Substitutions in a minibinder for a phosphotyrosine protein phosphatase I domain-containing protein

The target is a phosphotyrosine protein phosphatase I domain-containing protein from Candidatus Uhrbacteria bacterium.

Target sequence: MHILIFCYHGKNRSRYLAEHLVSLGYSDVAFAGVNDSDHEKIQKEIDKAHVVITVRQNVRDHLHQHYCVDGKRLIELQVDDRPESLFPERGPLSGEAWRAFQREYVYPVLREQMETYLPLE

Starting binder sequence: SADERAMRAARAEIGAGARAKGEDPEKAFADIVEELLSYFGDYPLTPEQKRRVVATFRPELESYGVRPETIDAFLAVLERLSQ

Co-folded model of the target and the binder:
């Protein structure tokens, strides 16, 4: 079973969730960004996938706008990685503060939402 | 292209600053890009949100010794490429 996970740029949320699924024993997991300019490469990855996971509504919308996902099991998560979306009083973070925010708040929400779909069969 | 030149300049200047701090130059650049792209992605920023992102990252980039014109060009390219 080939699992393909999208976030917008393919660098944070989708990478983390792929690593998490691998740690749970899924052997065929890839991640990508819907904003990747190499559309042919991304479509080939989608064509191989059985399960496609998107991390937020806008990611799903971009995926459908640029790619064909017919016949794929789509899993739609809703995880924002910006501090101000979760805690309106917080400003933007950089460096270690940004990394700590991802580890402490974003990644646990990714895991929690993904858990409701496990196991993938 | 002008975008490619801006990215190369940012990479070189962040890398030099990272080396001076004893950090891995490629990792420092990649980490900063990853952080900025979290803000220039999923949905557009309001002008106020953008000002706050710039205000947060400019001092960090300056701490690596990145020149003001390089900072300006780098941030503009990342924002454009995210649209």
């Amino acid at each position: 079973m080939h699992i393909l996970i999208f976030c917008y740029h393919g660098k944070n949320r989708s990478r983390y969730l792929a690593e998490h699924l691998v740690s749970l024993g899924y052997s065929d997991v890839a991640f990508a960004g819907v904003n990747d300019s190499d559309h042919e490469k991304i479509q080939k990855e989608i064509d191989k996938a059985h399960v496609v996971i998107t991390v937020r509504q806008n990611v799903r919308d971009h995926l459908h706008q640029h790619y064909c996902v017919d016949g794929k099991r789509l899993i739609e998560l809703q995880v924002d990685d910006r501090p101000e979306s979760l805690f309106p009083e917080r400003g933007p973070l950089s460096g270690e503060a940004w990394r700590a925010f991802q580890r402490e708040y974003v990644y646990p929400v990714l895991r929690e939402q993904m858990e409701t779909y496990l196991p993938l069969e | 292209s002008a975008d490619e030149r801006a990215m190369r300049a940012a990479r070189a200047e962040i890398g030099a600053g990272a080396r001076a701090k004893g950090e891995d130059p490629e990792k420092a650049f990649a980490d900063i890009v990853e952080e900025l792209l979290s803000y220039f992605g999923d949905y557009p920023l309001t002008p106020e949100q953008k000002r706050r992102v710039v205000a947060t990252f400019r001092p960090e980039l300056e701490s690596y010794g990145v020149r003001p014109e390089t900072i300006d060009a780098f941030l503009a390219v990342l924002e454009r490429l995210s649209q």

All structures and binding changes described here are computed predictions, not experimental observations.

1. Does E60D+L81M in the binder cost us anything in binding to the target? Result: No, it gains predicted binding. In helix 3, the shorter D60 keeps the hydrogen bond that E60 makes to target S94. In helix 4, M81 keeps the backbone hydrogen bond to target N35, while binder S82 gains a hydrogen bond to target H9. Aspartate may offer the same acidic group with less flexibility, but neither substitution can be credited alone. This variant becomes the parent sequence.

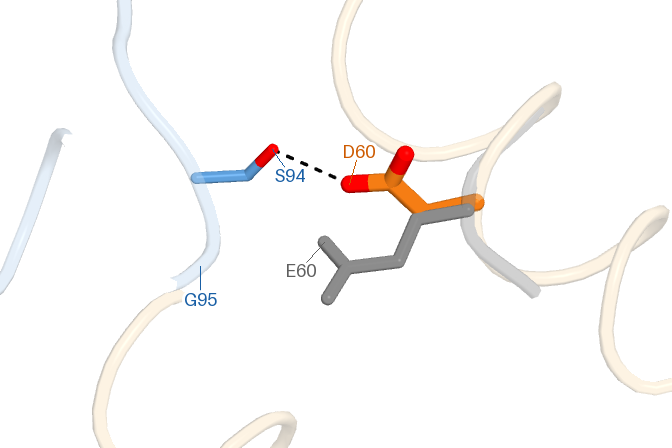
E60D is shown near target S94 and G95, with the old side chain gray, the new one orange and target residues blue. Each close-up shows one of several predicted models, with close polar atoms joined by dashes; the description keeps to bonds found in a majority of the models.

2. If F40M+R52Q were the only difference from the parent sequence, would binding remain the same? Result: No, it is predicted to decrease sharply. Loop residue M40 keeps its backbone hydrogen bond to target H9, and Q52 in helix 3 still rests against target P92. However, binder D42 loses its packing against target N58 and lies near the like-charged target D81, and the bond from binder S82 to target H9 disappears. The F40 ring may help shape the loop, though the substituted positions' own contacts do not explain the loss.

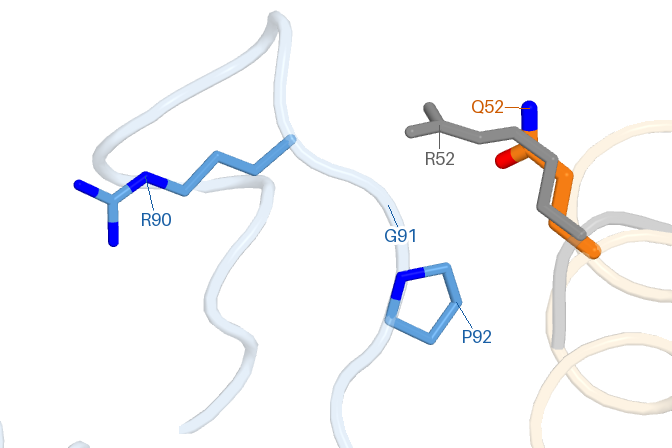
R52Q is shown with target R90, G91 and P92.

3. How is the thermodynamic favourability of binding affected by E35K+S82V? Result: It goes far down in the prediction, and no reliable bound arrangement emerges. In the parent sequence, E35 in helix 2 forms a salt bridge with target R99, hydrogen-bonds to the backbone of target G95 and lies against target S94 and W98. Lysine would bring a positive charge toward that arginine, a plausible source of repulsion. Valine also removes the hydroxyl of binder S82, which bonds to target H9.

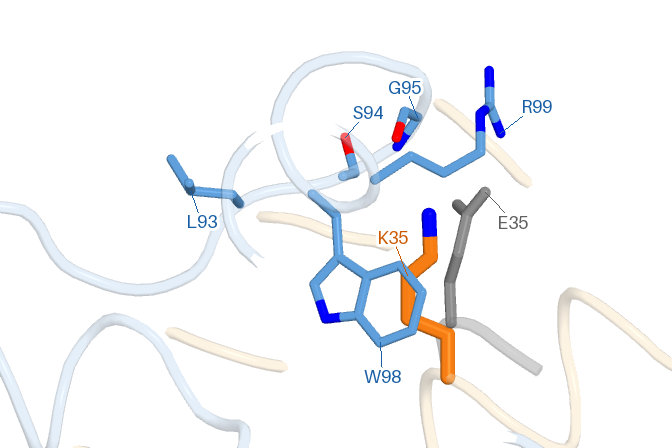
E35K is shown with target S94, G95, W98 and R99.

4. Does the S38T+R52N variant hold on to the target more tightly? Result: Seemingly yes, by a clear predicted margin. In helix 2, T38 preserves the serine's hydrogen bond to target W98. It trades packing against that ring for packing against target D81 and R82, and its backbone bonds to R82. N52 still touches target P92, although binder T56 loses contact with target L93 and binder S82 loses its bond to target H9. Threonine's extra methyl group may improve the fit, but N52 could also contribute. Both substitutions join the parent sequence.

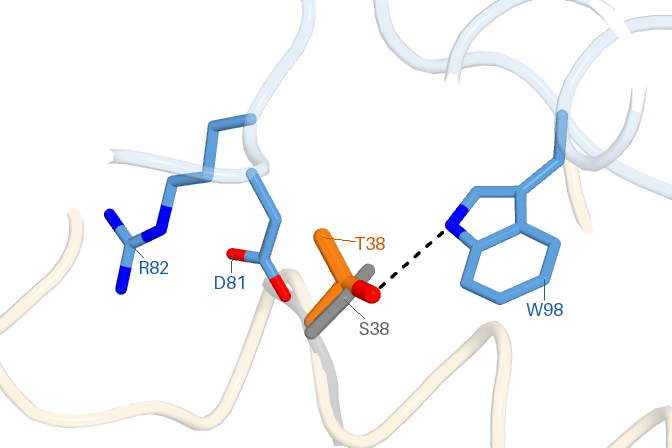
S38T is shown with target D81, R82 and W98.

5. Can the E34L+D42Y variant out-bind the parent sequence? Result: No, it is predicted to fall far short. In helix 2, L34 gives up salt bridges to target R15 and R99, keeping contact with target W98 and adding target K11. In the loop, Y42 still lies against target Y8 and N58 but loses the aspartate's salt bridges to target R13 and R56. Binder T38 and Y39 also lose backbone bonds to target R82, and binder Y43 its bond to target D80. A bulky, neutral ring between those arginines may unsettle the whole loop.

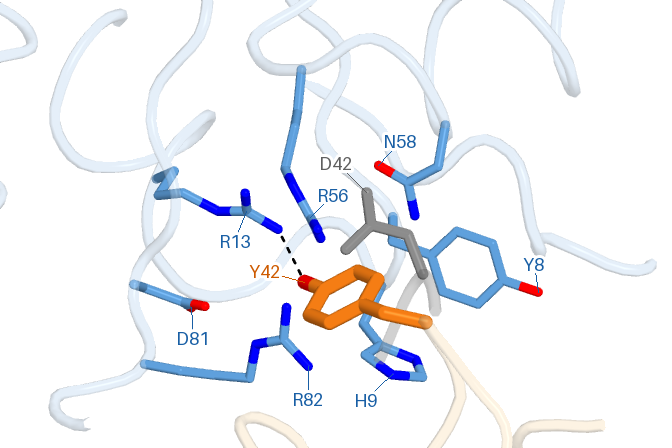
D42Y is shown with target Y8, R13, R56 and N58.

6. Does Y43F+P44I cost us anything in binding? Result: Yes, some predicted binding is clearly lost. Without its hydroxyl, loop residue F43 cannot make the tyrosine's hydrogen bond to target D80, and only its packing against target R82 remains. Binder P44 merely grazes target R82, and I44 makes no lasting contact. Nearby, binder D42 loses its salt bridge to target R13, and binder T38 and Y39 lose backbone bonds to target R82. Either the hydroxyl or the proline's stiffness may keep this loop aligned.

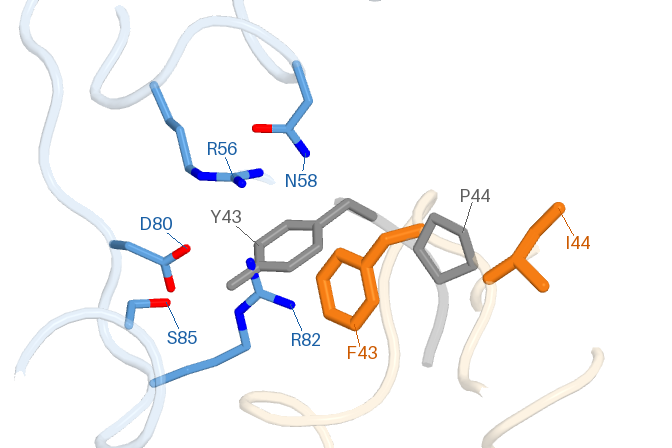
Y43F+P44I is shown with target R56, D80 and R82.

7. Would binding remain the same if D31R+E34Y were the only change? Result: No, a large decrease is expected, and the model cannot place the binder with confidence. Both original acids sit in helix 2 and pair with target R99, with E34 also reaching target R15. The variant removes both negative charges and adds a positive one, so it probably turns attraction to this basic patch into repulsion.

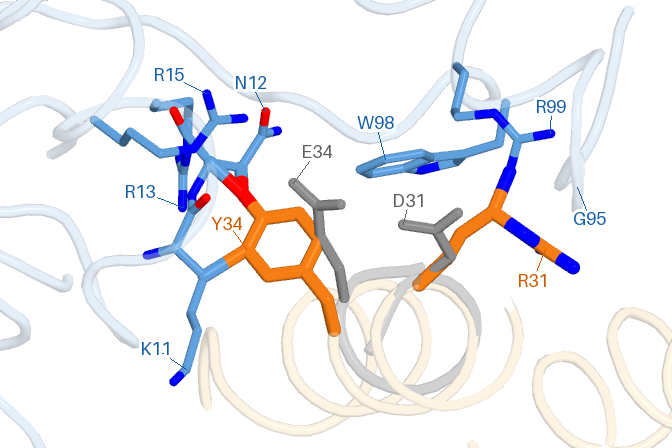
D31R+E34Y is shown with target R15, W98 and R99.

8. What does F40W+F57M do to the thermodynamic favourability of binding? Result: The computed favourability drops steeply, leaving the binding geometry uncertain. Binder F40 bonds to target H9 through its backbone, while F57 in helix 3 lies against target S94. These modest contacts do not explain so large a loss. With both methionine and tryptophan appearing in weaker variants, position 40 may need phenylalanine's particular shape, although replacing the ring at 57 could matter as much.

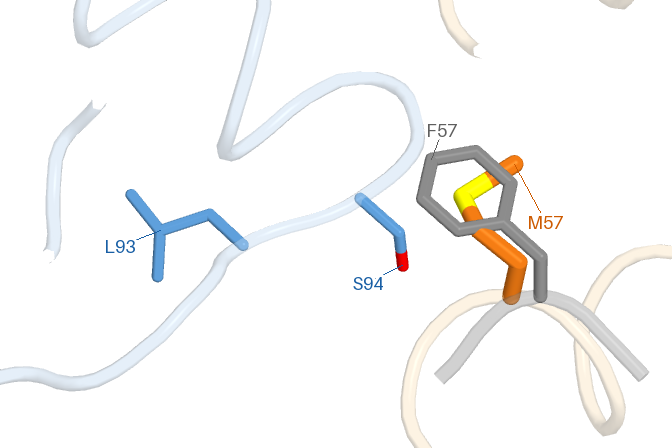
F57M is shown with target L93 and S94.

9. Does the E34G+D42T variant grip the target more tightly? Result: Seemingly not; its predicted grip loosens greatly, and no dependable complex is found. Glycine removes the side chain that meets target R15, W98 and R99, and it tends to destabilize helices. Threonine is close to aspartate in size but has no charge to offer target R13 and R56. Either substitution could account for the loss.

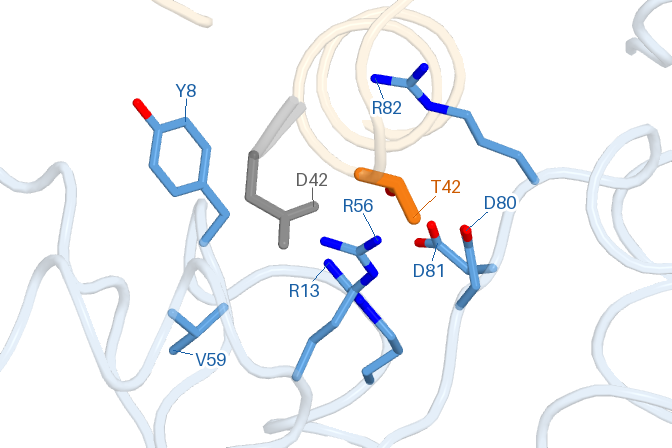
D42T is shown near target Y8, R13, R56 and V59, with the variant superimposed on the parent sequence's bound structure.

10. Can L37Y+F57M out-bind the parent sequence? Result: No, it falls well short in the model, which settles on no convincing placement. L37 in helix 2 fits against target H9 and K11, where a larger, rigid tyrosine may not have room. F57M again replaces the ring beside target S94. It has now appeared in two much weaker variants, which makes it suspect without isolating its effect.

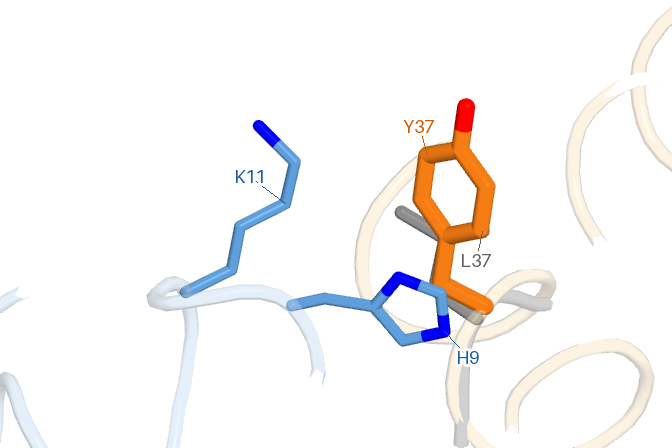
L37Y is shown with target H9 and K11.

11. Is there a cost in binding for Y39W+F57Y? Result: Yes, much of the predicted binding is lost, along with any well-defined docking. Y39 in helix 2 nestles against target P83 and P92 and hydrogen-bonds to the backbone of target L93. Tryptophan is wider and lacks the hydroxyl, so it probably cannot reproduce that fit. Y57 meanwhile adds a polar group to the ring beside target S94, which may be hard to accommodate.

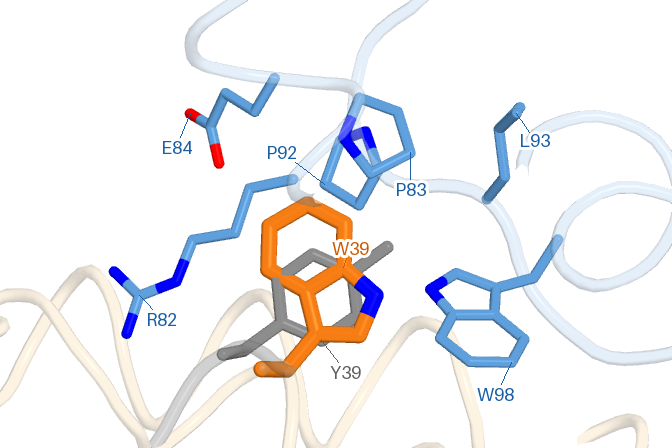
Y39W is shown with target P83, P92 and L93.

12. With D42T+D60Y as the only difference, would binding stay the same? Result: No, it is predicted to decrease greatly, with the binder's position unresolved. T42 again removes the charge facing target R13 and R56. Y60 puts a large ring where a small acid bonds to target S94, and may crowd that spot. Every variant replacing D42 has fared badly, which suggests that this acid matters, though each carries another substitution too.

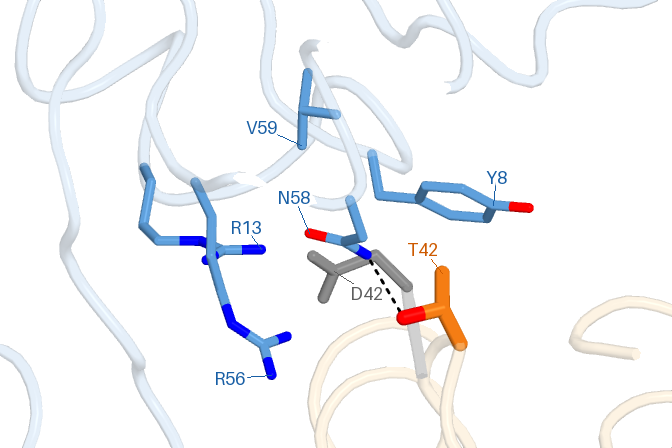
D42T is shown with target Y8, R13, R56, N58 and V59.

13. How does the thermodynamic favourability of binding respond to Y39S+N52S? Result: It is computed to go far down, and no trustworthy bound structure results. Serine retains a hydroxyl at binder position 39 but is probably too short to reach the backbone of target L93 or to cover target P83 and P92. S52 also shortens a side chain that touches target P92. Taken with round 11, this suggests that position 39 needs tyrosine's ring and reach together.

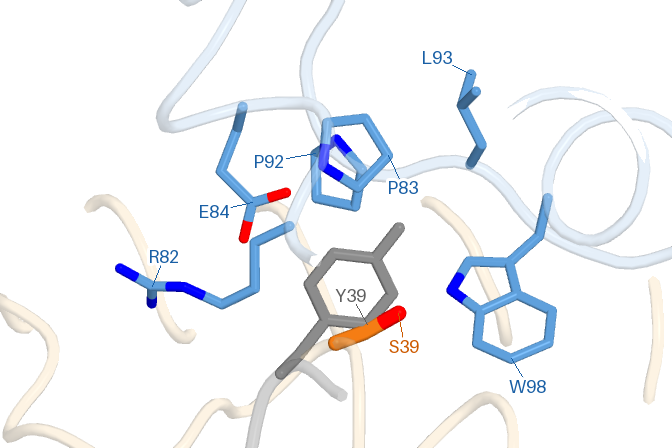
Y39S is shown with target P83, P92 and L93.

14. Does the L37Y+T38F variant hold the target more firmly? Result: Seemingly not; its modelled grip is far looser and its orientation doubtful. Binder T38 sits closely against target D81 and R82 and bonds to target W98. Phenylalanine has no hydroxyl and needs much more space, while Y37 adds bulk beside target H9 and K11. Adjacent rings may prevent helix 2 from lying close to the target.

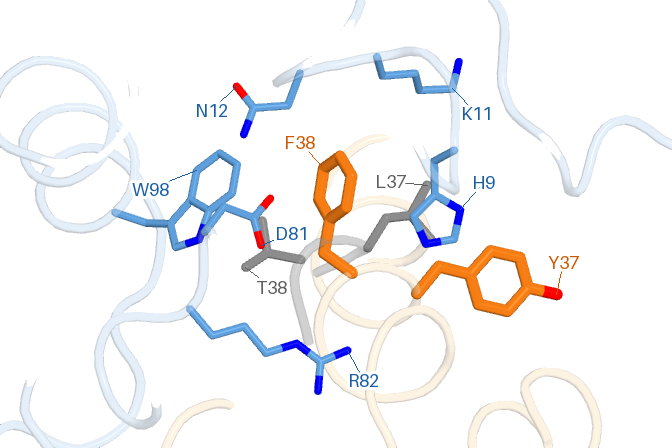
L37Y+T38F is shown with target H9, K11, D81, R82 and W98.

15. Can the E34L+E35Q variant out-bind the parent sequence? Result: No, the two are predicted to be about level, and the parent sequence is kept. Both positions lose their salt bridges, but L34 lies against target K11, N12 and W98. Q35 keeps the contact with target W98 and the hydrogen bond to the backbone of target G95. Packing and neutral hydrogen bonding therefore appear able to stand in for these charges. E34L being tolerated here also points toward D42Y as the likelier problem in round 5.

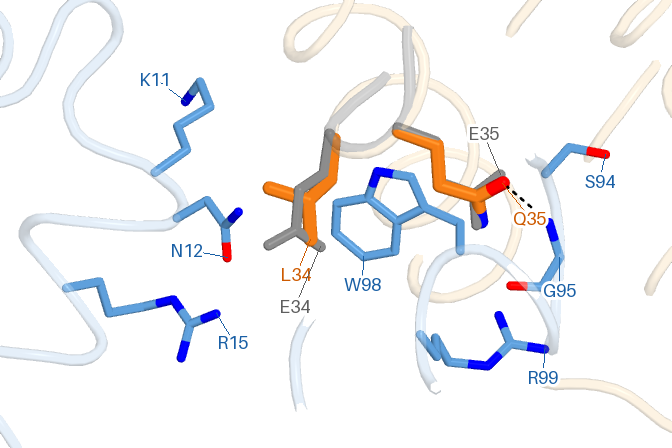
E34L+E35Q is shown with target K11, N12, G95, W98 and R99.

16. Does L45V+S82D cost anything in binding? Result: Yes, the predicted loss is large. Loop residue L45 only brushes target R82, and V45 has no consistent contact. In helix 4, D82 exchanges the serine's backbone bond to target Y8 for packing against it and a hydrogen bond to target N35. Elsewhere, binder T38 and Y39 lose their backbone bonds to target R82, and binder D42 no longer touches target V59. Either substitution may shift the loop, so a new local bond need not improve the whole interface.

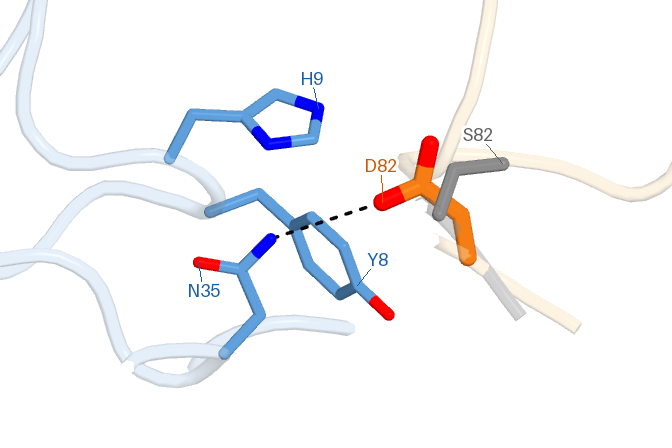
S82D is shown with target Y8, H9 and N35.

The best design is the one from round 4, carrying S38T+R52N+E60D+L81M. It is predicted to bind far better than the starting binder, and its interface is modelled with confidence.

Final binder sequence: SADERAMRAARAEIGAGARAKGEDPEKAFADIVEELLTYFGDYPLTPEQKRNVVATFRPDLESYGVRPETIDAFLAVLERMSQ

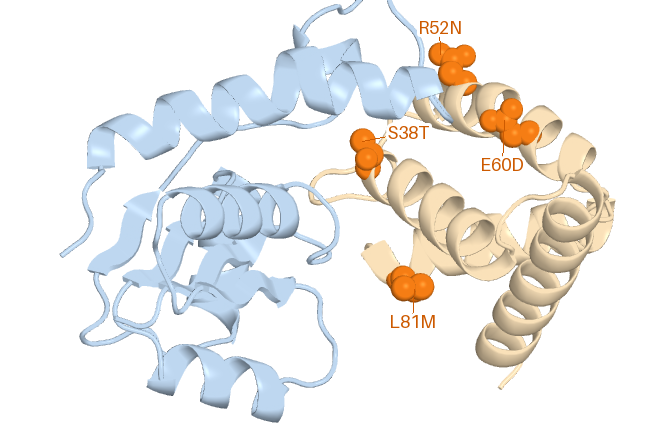
The whole final complex is shown with the target pale blue, the binder pale orange and the side chains that differ from the start as orange spheres.

Because the substitutions come in pairs, preferences at single positions remain inferences. The predictions favor an interface carried by binder helix 2 and the following loop. They favor a small acid at 42 for target R13 and R56, tyrosine at 43 for target D80 and R82, and tyrosine at 39 for target P83, P92 and L93. Position 38 suits a small hydroxyl-bearing residue, threonine in the best design, and 37 suits leucine against target H9 and K11. Near target R99, the predictions favor keeping binder D31, while 34 and 35 can be acids or the leucine and glutamine pair.

Around this centre, they favor retaining binder F40, P44, L45, F57 and S82, with asparagine at 52, aspartate at 60 and methionine at 81. They disfavor positive charges facing target R99, loss of the acid at 42, large rings at 37, 38 or 60, and changes that disturb the binder's backbone bonds to target R82.